Designing a nanobody against a Saccharopolyspora I36 peptidase inhibitor

Target, a peptidase inhibitor family I36 protein from Saccharopolyspora: MQQATKRWTGRGVALAVAAGAALTMGTIGTAQAATPGVFKLCSKGSYDSYATFPERGGFATFVVRSGTCQDFNYGGNGPERVDIVNADSDGVIGSVTYDGRAGLNIATVDGPSFYPF

Starting nanobody (numbered sequentially, not by an antibody scheme): EVQLLESGGGEVQPGGSLRLSCAASGFTFSDDYMSWYRQAPGKQREWVSVIKPDGRTNYAESVKGRFTISRDNAKNTLYLQMSSLRAEDTAVYYCARREDGPGPVPPESWGQGTLVTVKP

Predicted structure:
Amino acid sequence: MQQATKRWTGRGVALAVAAGAALTMGTIGTAQAATPGVFKLCSKGSYDSYATFPERGGFATFVVRSGTCQDFNYGGNGPERVDIVNADSDGVIGSVTYDGRAGLNIATVDGPSFYPF
Amino acid sequence: EVQLLESGGGEVQPGGSLRLSCAASGFTFSDDYMSWYRQAPGKQREWVSVIKPDGRTNYAESVKGRFTISRDNAKNTLYLQMSSLRAEDTAVYYCARREDGPGPVPPESWGQGTLVTVKP
Repeated sequence: MQQATKRWTGRGVALAVAAGAALTMGTIGTAQAATPGVFKLCSKGSYDSYATFPERGGFATFVVRSGTCQDFNYGGNGPERVDIVNADSDGVIGSVTYDGRAGLNIATVDGPSFYPF
Repeated sequence: EVQLLESGGGEVQPGGSLRLSCAASGFTFSDDYMSWYRQAPGKQREWVSVIKPDGRTNYAESVKGRFTISRDNAKNTLYLQMSSLRAEDTAVYYCARREDGPGPVPPESWGQGTLVTVKP
């Protein structure tokens, strides 16, 4: 009776915006370019993912469930390290540079591994 | 206050079985990722298995097919059924909890551990 509310602080709004925007571009199968101020994380492997922002006091995203994507409107005015984490094991998969002036799209895959898109 | 209390450890022969339990209190048990970790003497703690709020599970490759994680939400208890035990499974086993949301990377709460010894 208590499980539903814990999982959605803020995520529904970001997801709806990102999904709608991406679909209206009508590209020929190429990945959508990153959106300034947005960190997009898609979990395409068999595990859930999240990311942490060490230079923001260790702030962590909400968990992105396997088979889903989330947009995180976190802004930023320059490059910072972001750690990509396997939510199932809490193991760090690796790190990327996120520059909020350009945004960044990351997909996690089995391995575990990830790639920008 | 979050409390996690592991039990069920002991000595067992190779090929044997044990069932570990973790009694949980102080949080909404069914809403959280619940995990087992283990630490062998002189080694770093390693992840073993997870069960998620939606019931999906995952396992470290070294234990797949031998260990089964489960939970009983009515009893606020996490389980690890271990079978086909090997000497390399000897470790202190820890129950761990992490809620979904902004927060620290490692699990936020840990138990005290229960020792499993697989005799040579």

All structures and binding effects described here were predicted by computation, and none was measured.

1. The first candidate combined P102F and V105E in CDR3. The binder's Pro102 rested against target Phe59 and Phe62, while Val105 grazed target Tyr50 and Thr52. The variant's predicted affinity decreased, so the starting design stayed. No reliable pose emerged, leaving the cause open: losing proline's rigidity or putting a charge beside an aromatic surface could each have hurt.

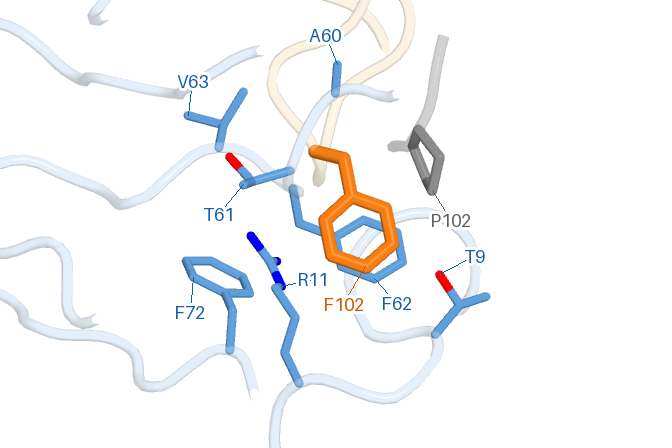
P102F overlaid on the earlier pose, with the old side chain gray, the new one orange and target residues, including Ala60, Phe62 and Val63, blue. Only one of the repeated predictions is pictured each time, with dashes for its possible hydrogen bonds; only those that persist from model to model count as bonds in the text.

2. Next came D100E and E108K, both in CDR3. Asp100 hydrogen-bonded to the backbone of target Val63, and Glu108 had no steady partner. With both swaps present, the binder's hold was predicted to tighten, and this became the best design so far. In a shifted pose, Glu100 formed a salt bridge with target Arg65 and Lys108 another with target Asp90, although binder Tyr33 slipped off target Ala87. Better charge pairing probably explained the gain.

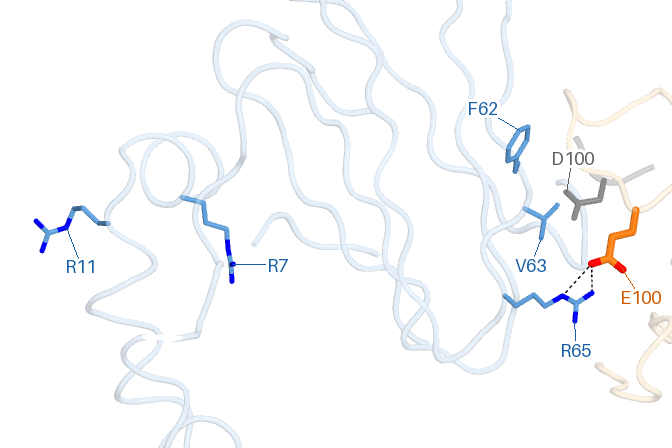
D100E beside target Phe62, Val63 and Arg65.

3. This candidate paired Y33W in CDR1 with P104Y in CDR3. Tyr33 hydrogen-bonded to target Asp48, and Pro104 brushed target Phe59 and Ala60. Upon these swaps, the modelled complex formed more readily, and both were kept. Trp33 lay against target Asp48, Val63 and Ala87, and Tyr104 against target Gly58 and Phe59. The larger rings likely buried enough surface to outweigh the lost hydrogen bond, though their shares could not be separated.

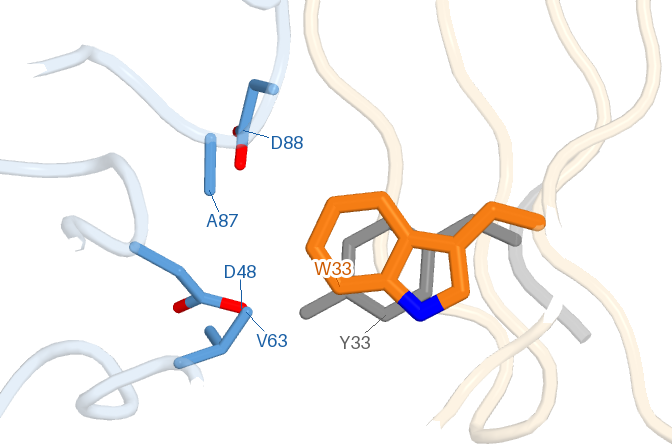
Y33W among target Asp48, Val63, Ala87 and Asp88.

4. R56H in CDR2 came with R98Y in CDR3. Binder Arg56 made a salt bridge with target Asp48 while lying against the like-charged target Arg65. Arg98 paired with target Asp90 and hydrogen-bonded to the backbone of target Ala87. The predicted call was sharply reduced binding, and the pair was dropped. The binder could not be placed with confidence, plausibly because neither tyrosine nor a mostly neutral histidine could replace a positive charge facing an aspartate.

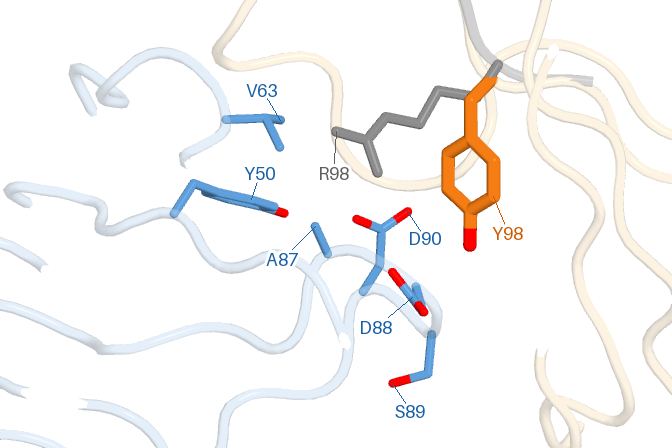
R98Y overlaid on the earlier pose, near target Tyr50, Ala87 and Asp90.

5. V50L and R56Y both changed CDR2, where Val50 sat against target Asp88 and Arg56 paired with target Asp48. If tested, this candidate would be expected to fall far behind the best design so far. It gave no dependable pose. Tyrosine could not supply the salt bridge, and leucine may have crowded target Asp88.

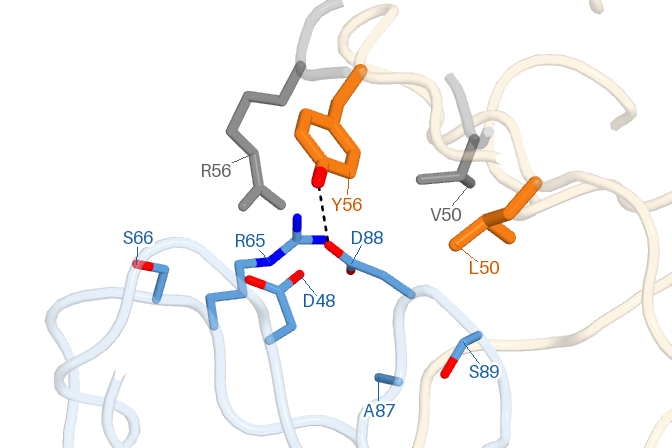
R56Y and V50L with target Asp48, Arg65 and Asp88.

6. S35N in CDR1 was combined with N58Q in CDR2. Ser35 only skimmed target Asp88, whereas Asn58 nestled against it and hydrogen-bonded to both it and the backbone of target Ser46. Predicted affinity decreased steeply, and neither swap was kept. Asn35 still skimmed Asp88, but Gln58 retained only a bond to Ser46. The pose moved, breaking the bonds from binder Tyr37 and Arg98 to the target backbone and separating Val105 from target Tyr50. Glutamine's extra methylene may have upset a closely spaced polar network.

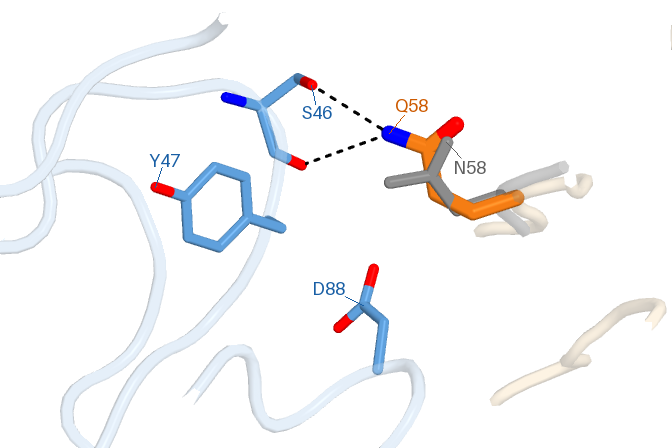
N58Q beside target Ser46, Tyr47 and Asp88.

7. N58S and R98E altered the binder's asparagine bridging target Ser46 and Asp88 and its arginine engaging target Ala87 and Asp90. With these in place, the hold was predicted to loosen greatly, so they were discarded. No trustworthy pose was found. Serine was probably too short to make the same bridge, and glutamate would have faced a negative charge with another.

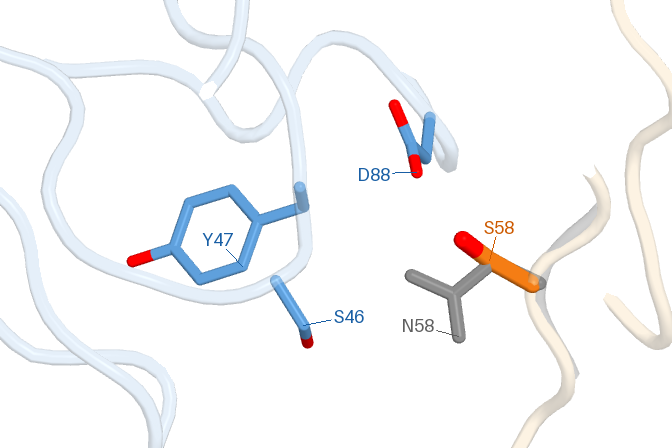
N58S overlaid on the earlier pose, near target Ser46, Tyr47 and Asp88.

8. E99Q and V105P were both CDR3 swaps. Glu99 had no lasting target contact, and Val105 leaned on target Tyr50. The complex was computed to form more readily, and both were carried forward. Gln99 also lacked a partner, and Pro105 merely grazed target Ala60. As the pose adjusted, close packing against target Asp90 passed from binder Lys108 to Arg98. These contacts did not clearly explain the gain; a stiffer loop or less negative charge near an acidic site might have helped.

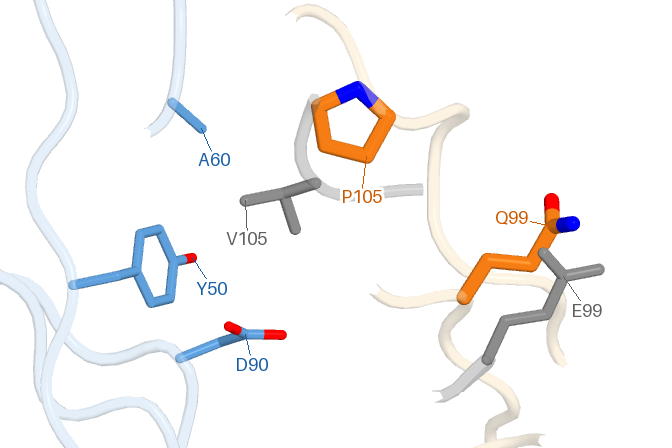
V105P and E99Q with target Tyr50, Ala60 and Asp90.

9. R56Q and P105Y replaced the binder's arginine at target Asp48 and the proline grazing target Ala60. The prediction was reduced binding, and the best design so far stood. In a shifted pose, Tyr105 settled against target Tyr50 and Thr52, while Gln56 found no steady partner. The added aromatic contact apparently did not repay the loss of the salt bridge, the proline or both.

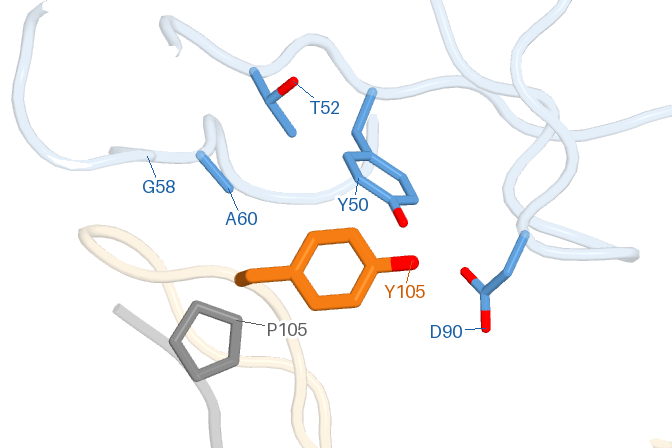
P105Y near target Tyr50, Thr52 and Ala60.

10. S35Y in CDR1 and G101S in CDR3 enlarged two small residues that lightly touched target Asp88 and Thr61, respectively. This candidate was expected to come out behind the best design so far and was set aside. Tyr35 gained a hydrogen bond to the target backbone at Ala87, and Glu100 one at Val63, but Ser101 made no stable contact. The pose shifted and Arg98 lost its packing against target Asp90, suggesting that making room cost more than the new bonds returned.

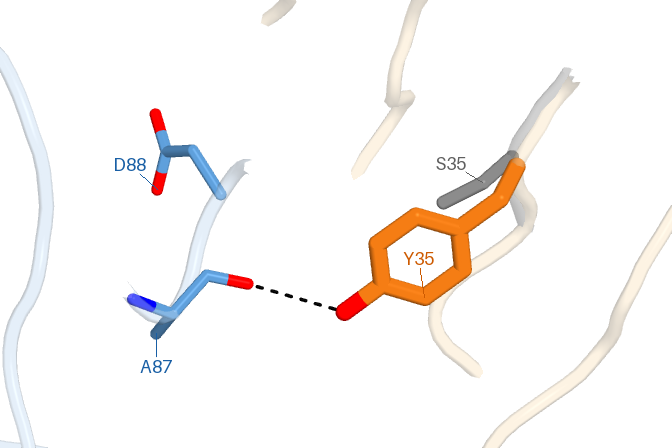
S35Y beside target Ala87 and Asp88.

11. R56K was tried with P102S. Binder Arg56 paired with target Asp48, and Pro102 rested on target Phe62. The variant's computed affinity decreased, and it was not kept. Lys56 lost the salt bridge yet stayed near the positive target Arg65, while Ser102 only brushed target Ala60. Charge alone seemed insufficient at binder position 56, perhaps because arginine's reach mattered, though the lost proline contact could also account for the result.

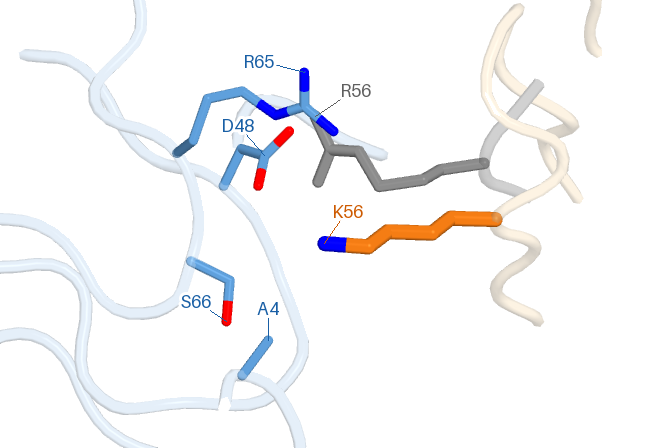
R56K with target Asp48, Arg65 and Ser66.

12. N58R was combined with P102S, changing the binder's link to target Ser46 and Asp88 and its contact with target Phe62. With both present, the hold was predicted to loosen, and the pair was dropped. Arg58 hydrogen-bonded to Ser46, formed a salt bridge with Asp88 and packed against both, while Ser102 had no steady contact. Since the arginine looked well accommodated, suspicion fell on losing Pro102, although that swap was never isolated.

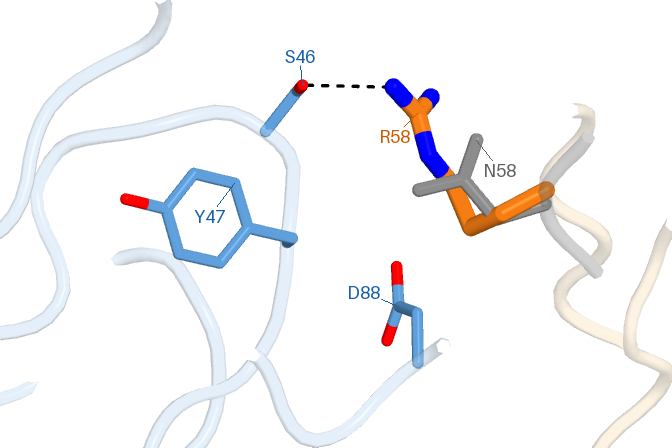
N58R beside target Ser46, Tyr47 and Asp88.

13. R98W was made alone. Arg98 bonded to the backbone of target Ala87 and lay against target Asp90 in a salt bridge. Upon this swap, the modelled complex formed far less readily, so arginine stayed. There was no credible pose to inspect, but the loss belonged to this one position. A bulky, neutral ring probably could not satisfy a site offering a carboxylate and a backbone carbonyl.

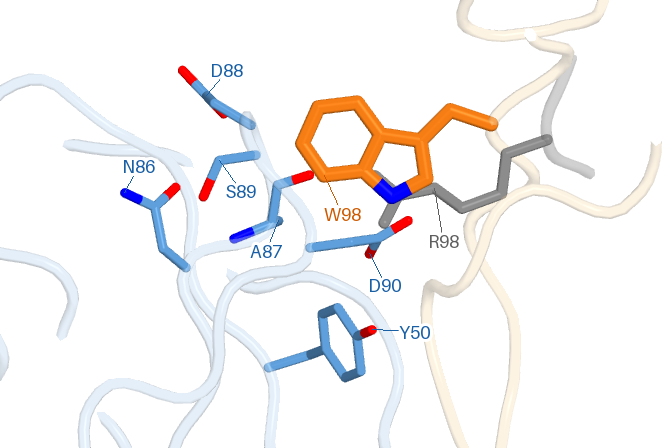
R98W overlaid on the earlier pose, near target Tyr50, Ala87 and Asp90.

14. R98K came with Y104V. Arg98 held target Ala87 and Asp90, while Tyr104 covered target Gly57 through Phe59 and bonded to the backbone of the target's own Arg56. The predicted call was essentially unchanged binding, and the best design so far stayed. Lys98 reproduced arginine's contacts, whereas Val104 only skimmed the stretch tyrosine had covered. Either positive side chain seemed to serve at 98, and Tyr104's contacts looked dispensable, unless the two effects cancelled.

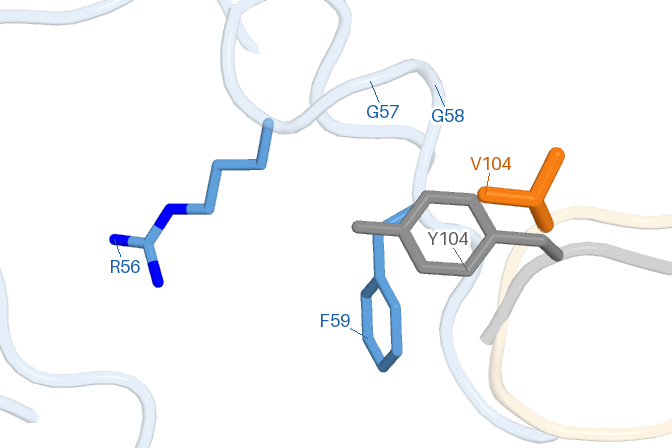
Y104V beside target Arg56, Gly57, Gly58 and Phe59.

15. Y104W alone replaced the same tyrosine lying along target Gly57 through Phe59. In a test, this candidate would be expected to trail the best design so far, so tyrosine remained. Trp104 met target Phe59 and Ala60 without the backbone bond. The pose moved, bringing binder Pro105 onto target Tyr50 but costing Arg98 its packing against target Asp90. Because valine had seemed tolerable, excess bulk was a likelier cause than the missing bond.

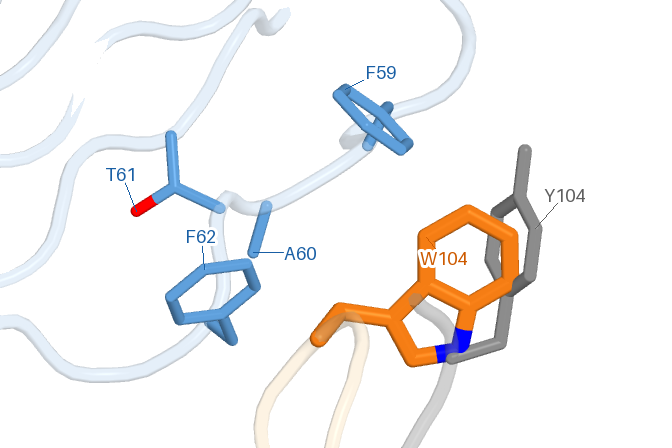
Y104W near target Phe59, Ala60 and Phe62, with the earlier binder overlaid on the new pose.

16. P107R changed a CDR3 proline with no steady target contact. Predicted affinity increased, and this became the best design so far. Arg107 had no steady partner either, but its neighbours gained packing: Pro106 against target Tyr50, and Lys108 against target Asp90. The benefit was probably indirect, through a freer loop backbone or extra positive charge near an acidic surface.

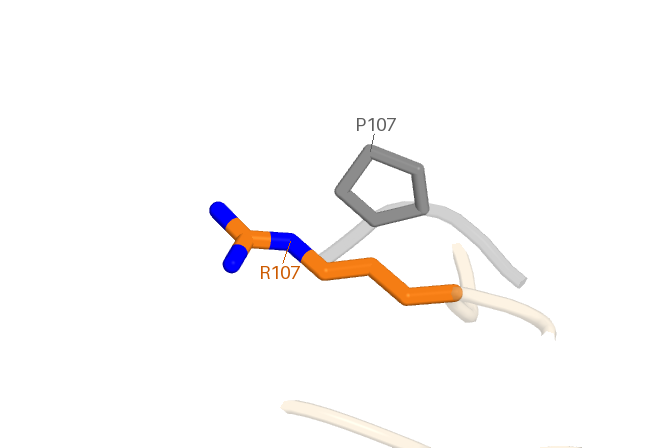
P107R, with no target residue close enough to be drawn.

17. S35D was paired with R98K. Ser35 lightly touched target Asp88, and Arg98 formed its salt bridge with target Asp90. With both swaps, the hold was predicted to stay about the same, and neither was adopted. Lys98 kept the bridge and bonded to the target backbone at Ala87 and Asp88. Binder Tyr37 gained a bond to target Asp90, and Glu100 packed against target Val63. Asp35, however, sat near the like-charged Asp90, which may have offset those gains.

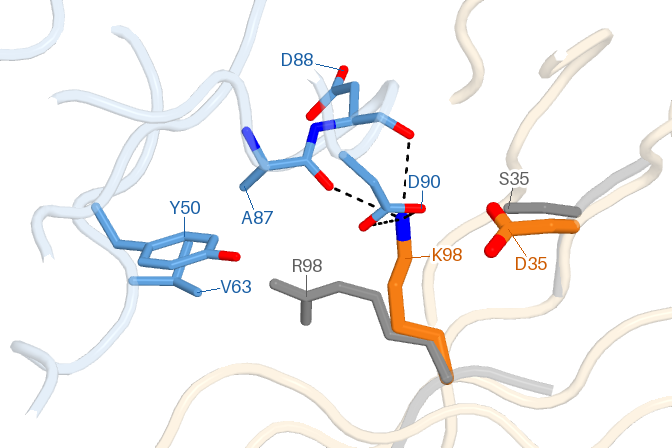
R98K and S35D with target Ala87, Asp88 and Asp90.

18. Y104V was combined with K108S. By now Tyr104 only grazed target Ala60, while Lys108 pressed against target Asp90 in a salt bridge. The complex was predicted to form less readily, and the swaps were dropped. Val104 grazed Ala60 too, and Pro105 gained contact with target Gly58, but Ser108 had no partner. Since Y104V had appeared in a neutral candidate, the lost lysine was the likelier cause.

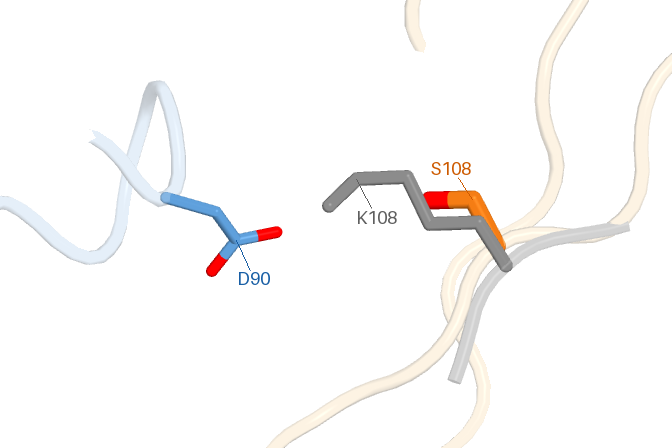
K108S beside target Asp90.

19. R56Y and R98Y replaced the binder arginines paired with target Asp48 and Asp90. The prediction was greatly reduced binding, and both arginines were retained. Tyr56 made no stable contact, and Tyr98 only brushed target Tyr50, Val63 and Ala87. Losing two salt bridges with almost nothing in return was the probable reason.

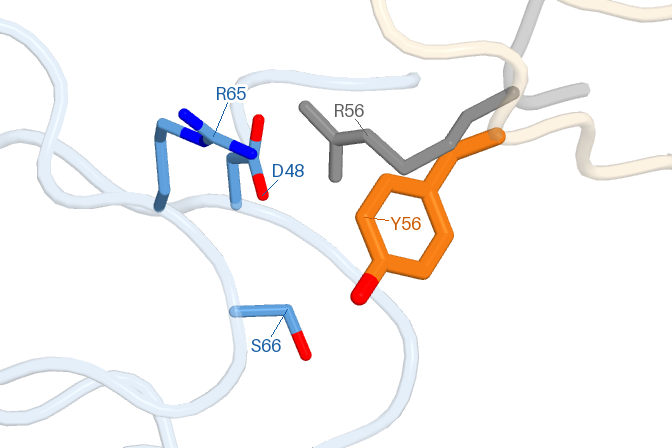
R56Y near target Asp48, Arg65 and Ser66.

The overall best was candidate 16, which carried Y33W, E99Q, D100E, P104Y, V105P, P107R and E108K. It was predicted to bind far better than the starting nanobody, with a confidently modelled interface.

Final sequence: EVQLLESGGGEVQPGGSLRLSCAASGFTFSDDWMSWYRQAPGKQREWVSVIKPDGRTNYAESVKGRFTISRDNAKNTLYLQMSSLRAEDTAVYYCARRQEGPGYPPRKSWGQGTLVTVKP

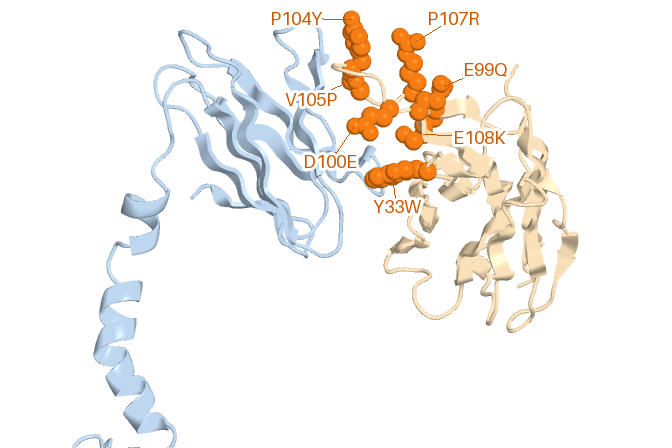
The whole final complex, with the target pale blue, the binder pale orange and side chains that differ from the start as orange spheres.

The predictions favored a binder that met three target aspartates with positive charge. Binder Lys52 paired with Asp48 and Asp88, Arg56 with Asp48, and Arg98 and Lys108 with Asp90. The evidence was clearest at position 98, where arginine or lysine served. Arginine looked preferable at 56, although it was only ever replaced alongside another swap. In the opposite pairing, binder Asp54 met target Arg65.

Around target Asp88 and Ser89, the models favored keeping the binder's original fit: Asn58 for its hydrogen bonds, a small residue at 35, Val50 for packing, and framework Tyr37 and Trp47 for bonds to the target backbone. Nearby, Trp33 supplied a broad ring over target Asp48, Val63 and Ala87. In CDR3, Glu100 and Gly103 bonded to the target backbone, Pro105 and Pro106 rested on target Ala60 and Tyr50, and Arg107 helped without a steady contact.

On the binder, the predictions argued against aromatic or acidic residues at 98 and tryptophan at 104. Less certainly, because the swaps came in pairs, they also argued against a large ring at 35 and against giving up Arg56, Asn58, Pro102 or Lys108.